Side-chain substitutions in a minibinder against sigma factor RpoE

The target is the RNA polymerase sigma factor RpoE from Planctomycetia: MDTTSVSLLRRLQQPHEETAWQRFVDLYAPLVFHWGKRQGLRVEDAADLVQEVMATLVEKLPQFQYDPQRRFRGWLRTITRSKANDLHRRNKALPQTGQEQSLQNVSAAEGDLFEEAEYGRFLIRQAMMLSQTEFPPHYWQASWKQIVEGLSVAQTARDLNISPTAVRVAKYRVLNHLRNELEGLLE

The starting binder has 64 residues: MTKEEEVEEARYKASIKLMKTGNIKEWKREVREILKKADMGNEEVMQGWLKAVTYFVFFLLRNQ

Backbone model:
């Protein structure tokens, strides 16, 4: 029966939804932090970036609306880049072109966390970590081994002493549930 | 008390002060100092900041 809970995005757009905001911060703060690090920000600056992005989202997310040219991922990317640029300007003692170019080159080699596939993988991993107690342990373990550890169905079935069919069903159910919760956020 | 426990307690106290005073600038300064002094790895720094950011978000929501 498809009486799923209201998606996280819809909850965030209602007033005074602290539980939803705690979940959102748990999902997205690591994304923003690691994106900043991949852009060459020092740890302290990446931490500031997270705080400034979240403050902006508290202000703007209630008015976020889909249209053909604005998906949540791209919208968030724009906000994050803007705040990162603000931080660079305020930290005027840090525009070390050679050092920044070297770190940015490494970050480019590691990929952009806002690129669609990277973004989706990162968020599904975070959502799985936060949802461990929401599933039977074998469903979560089978899904974790396949999605995070990269094990095949056969290897996972051997490790957990369950059938390959059960391994496939577990992954399908966990991912389907997480995609429903993250409706509107993965695009 | 361990170093990790001292850092967590100091972070919690800073967040409680934010809730009582509303002084975001002082809160930010205090949390930055705590994380800097802890000399912790990137993962531990991120986890600590995540907890502090959650309290900061709660403060903003309660004062809208």

The target site is helical. Its nonpolar surface includes W21, V25, A29, P30, F33, A47, V50, M54, A55 and V58, bordered by Q22, Q51 and the acidic E18, D26, E44, D48 and E52. Binder helix 3 lies along the nonpolar surface, while helix 2 meets target D48, Q51 and E52.

All structures and outcomes here are computed predictions, and none has been confirmed by experiment. Each design is compared with its parent, the best sequence so far.

1. F56M/V57M/L61I, in helix 3, is expected to be a much weaker binder than the start. M56 keeps the phenylalanine's contacts with target Q51 and A55. M57 reaches target V25 and M54 as well as W21 and V58, while I61 keeps W21 but loses E18. Touching more residues need not mean fitting better, though no single substitution can be blamed.

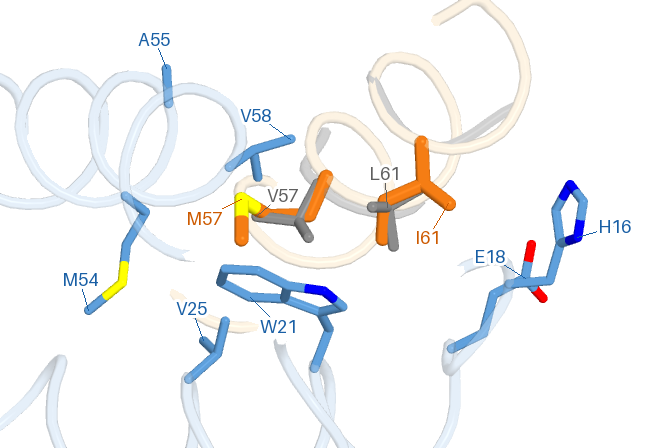
V57M and L61I near target E18, W21 and V58, with old side chains gray, new ones orange and target residues blue. In every panel, a dashed line is a polar contact in that particular model; the discussion ignores those that don't recur across predictions.

2. With V45L/W49F/F58K, the prediction is a weaker binder. Binder W49 lies against target A47, V50 and Q51 and hydrogen-bonds to the A47 backbone. Phenylalanine, smaller and without a ring NH, loses that bond and Q51. K58 gives up target Q22, position 45 still only grazes V43, and binder K28 loses its polar links to Q51 and E52.

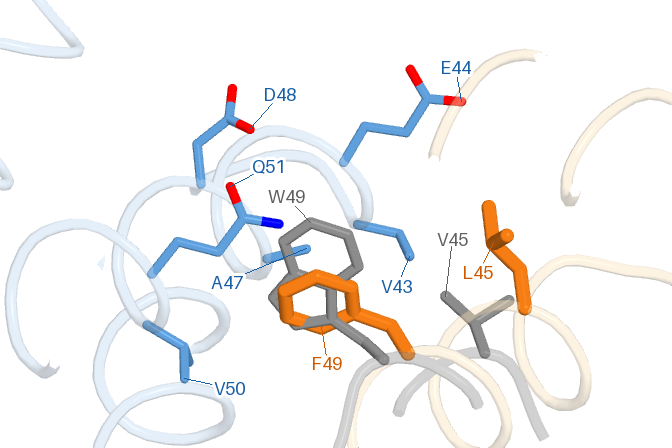
W49F and V45L beside target V43, A47, V50 and Q51.

3. W49I alone is expected to weaken binding. Isoleucine retains target A47 and V50 and adds F33, but the backbone hydrogen bond goes, and binder positions 49 and 53 both lose Q51. Nonpolar character alone seems insufficient to replace the large indole ring.

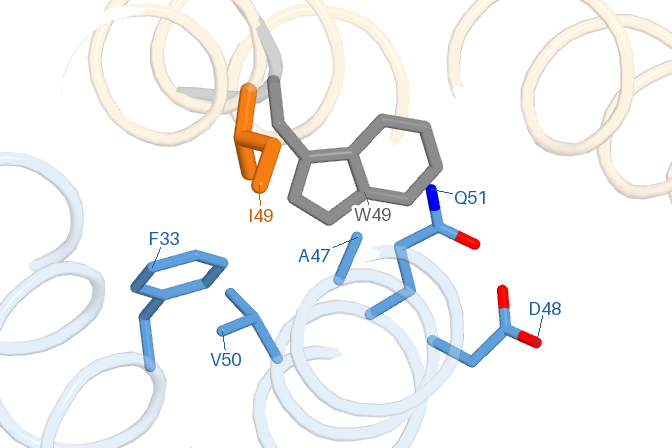
W49I among target F33, A47, V50 and Q51.

4. N42L/M46K/F56R gives what is expected to be a far weaker binder. It cannot be placed reliably on the target, so its contacts are unknown. In the parent, M46 rests on target P30 and F33, and F56 on Q51 and A55, while N42 is peripheral. Putting charges at two packing positions is a plausible cause.

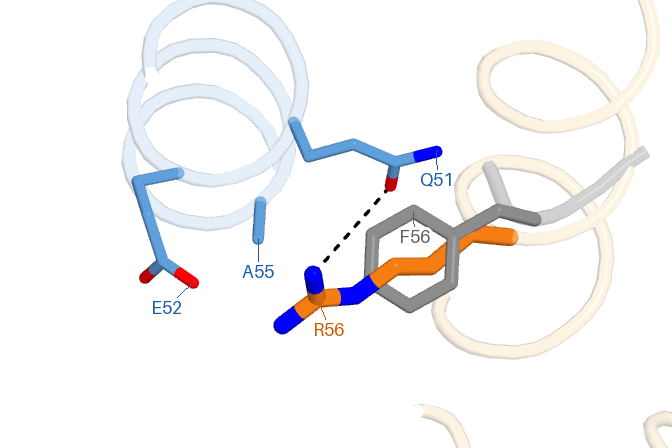
F56R with target Q51, E52 and A55.

5. R11L, in helix 1, is expected to be a stronger binder and becomes the parent. Neither side chain makes lasting contact with the target. Elsewhere, binder V57 gains target V25 and M54, and L61 gains V58, while K28 loses its polar links and M46 loses P30. The effect appears indirect, perhaps through how the binder's helices sit together.

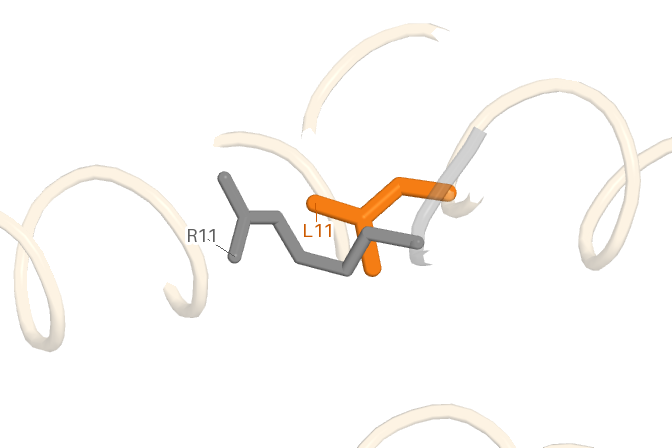
R11L, with no target residue close enough to draw.

6. For F56Y/R62D/Q64T, binding is predicted to be weaker than for the new parent. Y56 keeps target Q51 but loses A55. Reversing the charge at binder position 62 removes a salt bridge to target E18, and T64 no longer brushes V58. Either the added ring hydroxyl or the lost ion pair could contribute.

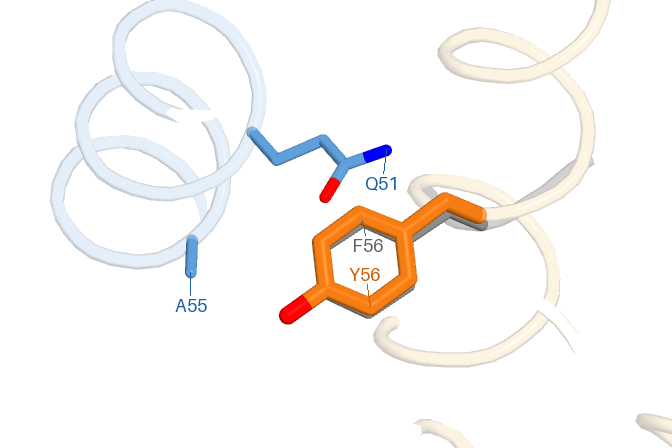
F56Y next to target Q51 and A55.

7. Q64L leaves expected binding about the same, and the parent stays. At the binder's C-terminus, leucine settles against target V58, which glutamine only skims. A nonpolar contact at a probably mobile chain end seems to be worth little.

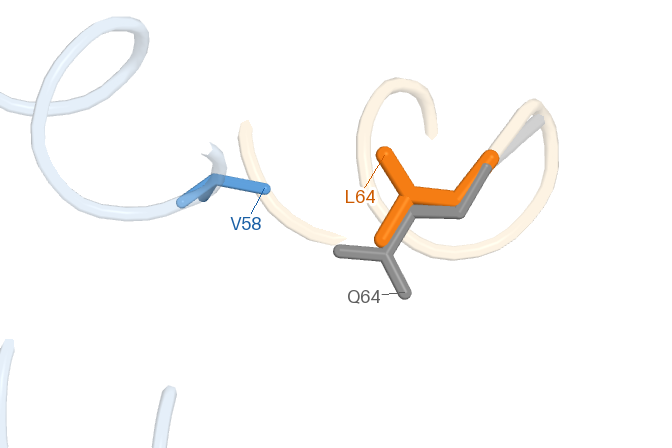
Q64L beside target V58.

8. E33K, in helix 2, is expected to bind much as the parent does and is not kept. Neither residue steadily engages the target, which may explain why the charge reversal is tolerated. Binder L61 loses target V58 at no evident cost.

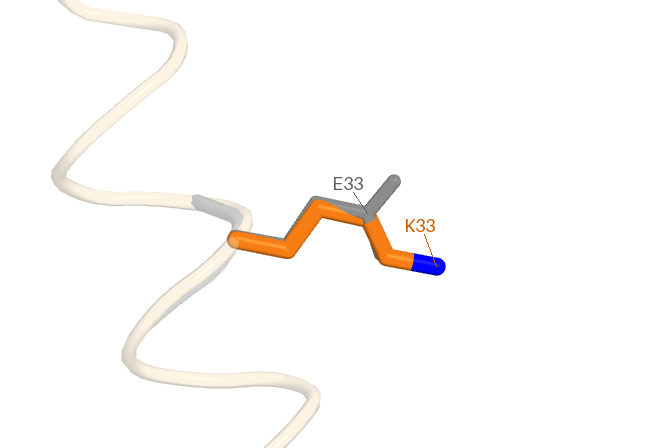
E33K, with no target residue within drawing range.

9. R32H/L50K/T54G yields a predicted stronger binder, and all three substitutions are carried forward. H32 trades arginine's salt bridge with target D48 for a hydrogen bond and also lies against E44. Where L50 touches target P30, K50 spans D26, A29 and P30, a stretch that could suit a carbon chain with a positive tip. G54 gives up most of threonine's contact with target Q22, and binder K28 regains its links to Q51 and E52. This design alone cannot apportion the credit.

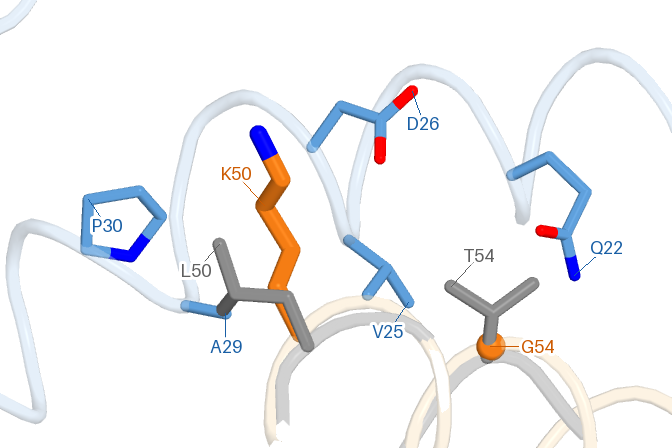
L50K and T54G facing target Q22, D26, A29 and P30.

10. H32R/M40L/K50L is expected to be a weaker binder than this parent. R32 loses the bond to target D48 and scarcely reaches E44. L50 exchanges target D26 for F33, and binder K28 loses its salt bridge to E52. Loop position 40 stays out of the interface. Poorer engagement of the acidic border is a possible explanation.

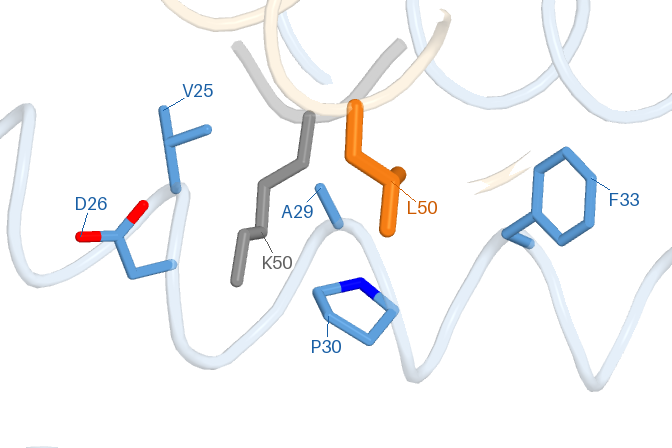
K50L near target D26, A29, P30 and F33.

11. From H32F/K50R/F58G, a much weaker binder is expected. F32 touches target E44 and A47 but cannot hydrogen-bond to D48, and G58 removes the ring that rests on E18. Binder W27 and K28 also lose contacts. R50 forms a salt bridge with target D26, which evidently does not make up for the rest.

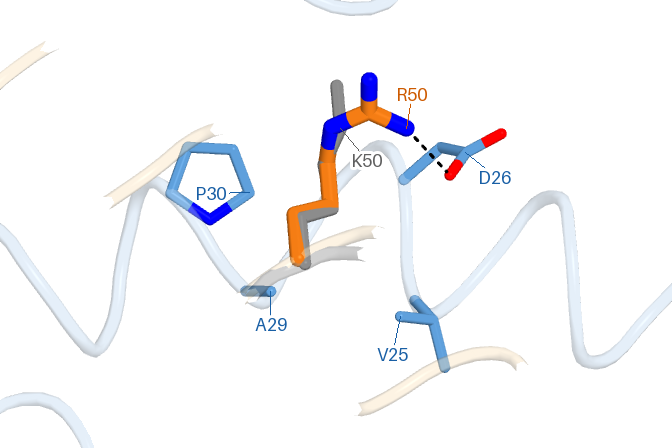
K50R alongside target D26, A29 and P30.

12. H32R/N42D/G54V is predicted to bind more weakly. R32 pairs with target D48 but leaves E44. D42 gains a salt bridge to target K37, V54 meets Q22 and V25, and binder W49 recovers its hydrogen bond to the A47 backbone. The contacts are mostly gains and do not explain the result well.

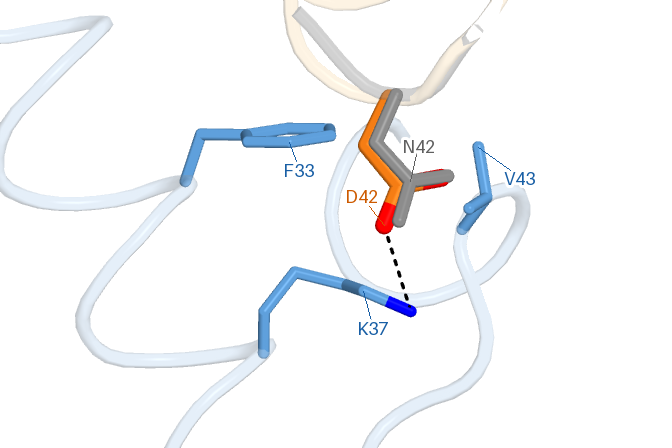
N42D with target F33, K37 and V43.

13. H32R by itself is expected to make a weaker binder. A salt bridge to target D48 replaces histidine's hydrogen bond and its packing against E44. The compact ring apparently fits this acidic patch better than a long, charged chain. The same substitution may account for some or all of the losses in designs 10 and 12.

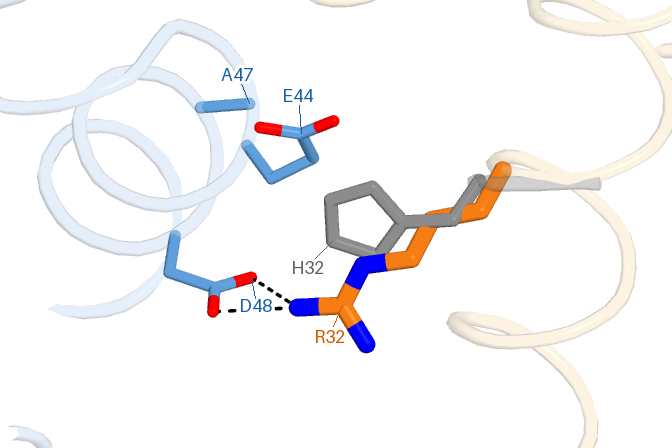
H32R opposite target E44, A47 and D48.

14. With V57Y, expected binding is far weaker. The parent's valine nestles among target W21, V25 and V58, whereas the tyrosine design has no dependable bound arrangement. The space is probably too tight for a large ring, a reading compatible with the methionine in design 1.

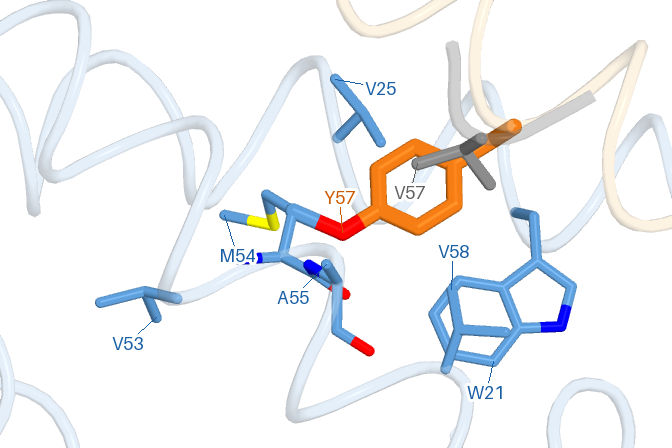
V57Y among target W21, V25, M54 and V58.

15. M46V/K50M/L61H is expected to be a much weaker binder. Its placement is too uncertain to assign contacts. The substitutions shorten the side chain over target P30 and F33, remove the charge near D26, and put a polar ring beside W21. Any of these could unsettle helix 3.

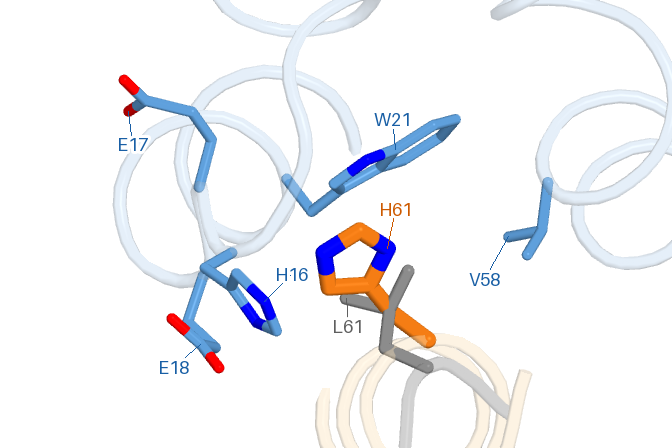
L61H near target E18, W21 and V58.

16. G54V makes little difference to predicted binding and is not kept. Valine adds packing against target Q22 and V25, and binder F58 gains Q22, but V57 loses V25. Glycine therefore seems inessential here, and G54V is unlikely to explain design 12 on its own.

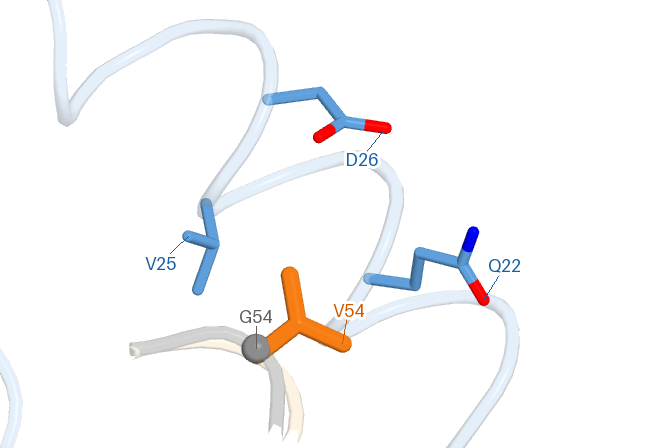
G54V beside target Q22, V25 and D26.

The best overall is design 9, which carries R11L/R32H/L50K/T54G and is expected to be a much stronger binder than the start: MTKEEEVEEALYKASIKLMKTGNIKEWKREVHEILKKADMGNEEVMQGWKKAVGYFVFFLLRNQ

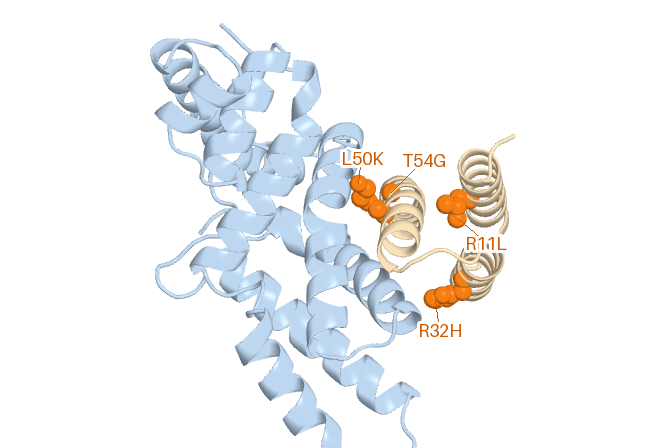
The final complex, with the target pale blue, the binder pale orange and side chains that differ from the start as orange spheres.

For this target, the predictions favor a largely nonpolar face on binder helix 3, made of M46, W49, V53, F56, V57, F58, L60 and L61. Single substitutions support tryptophan at 49, beside target A47, and a compact valine at 57, among W21, V25 and V58. Evidence for the others comes from contacts or combined substitutions.

At the polar border, the predictions favor histidine over arginine at binder position 32, facing target E44 and D48, with binder W27 against Q51 and K28 bonded to Q51 and E52. Lysine at 50 plausibly suits target D26, although it is never tested alone. Away from the interface, leucine is preferred to arginine at binder position 11, while positions 33, 54 and 64 tolerate the single substitutions tried. The changes to avoid are a bulky ring at 57, a smaller side chain at 49, arginine at 32 and, less certainly, charged or polar residues at the packing positions 46, 56 and 61 or loss of the ring at 58.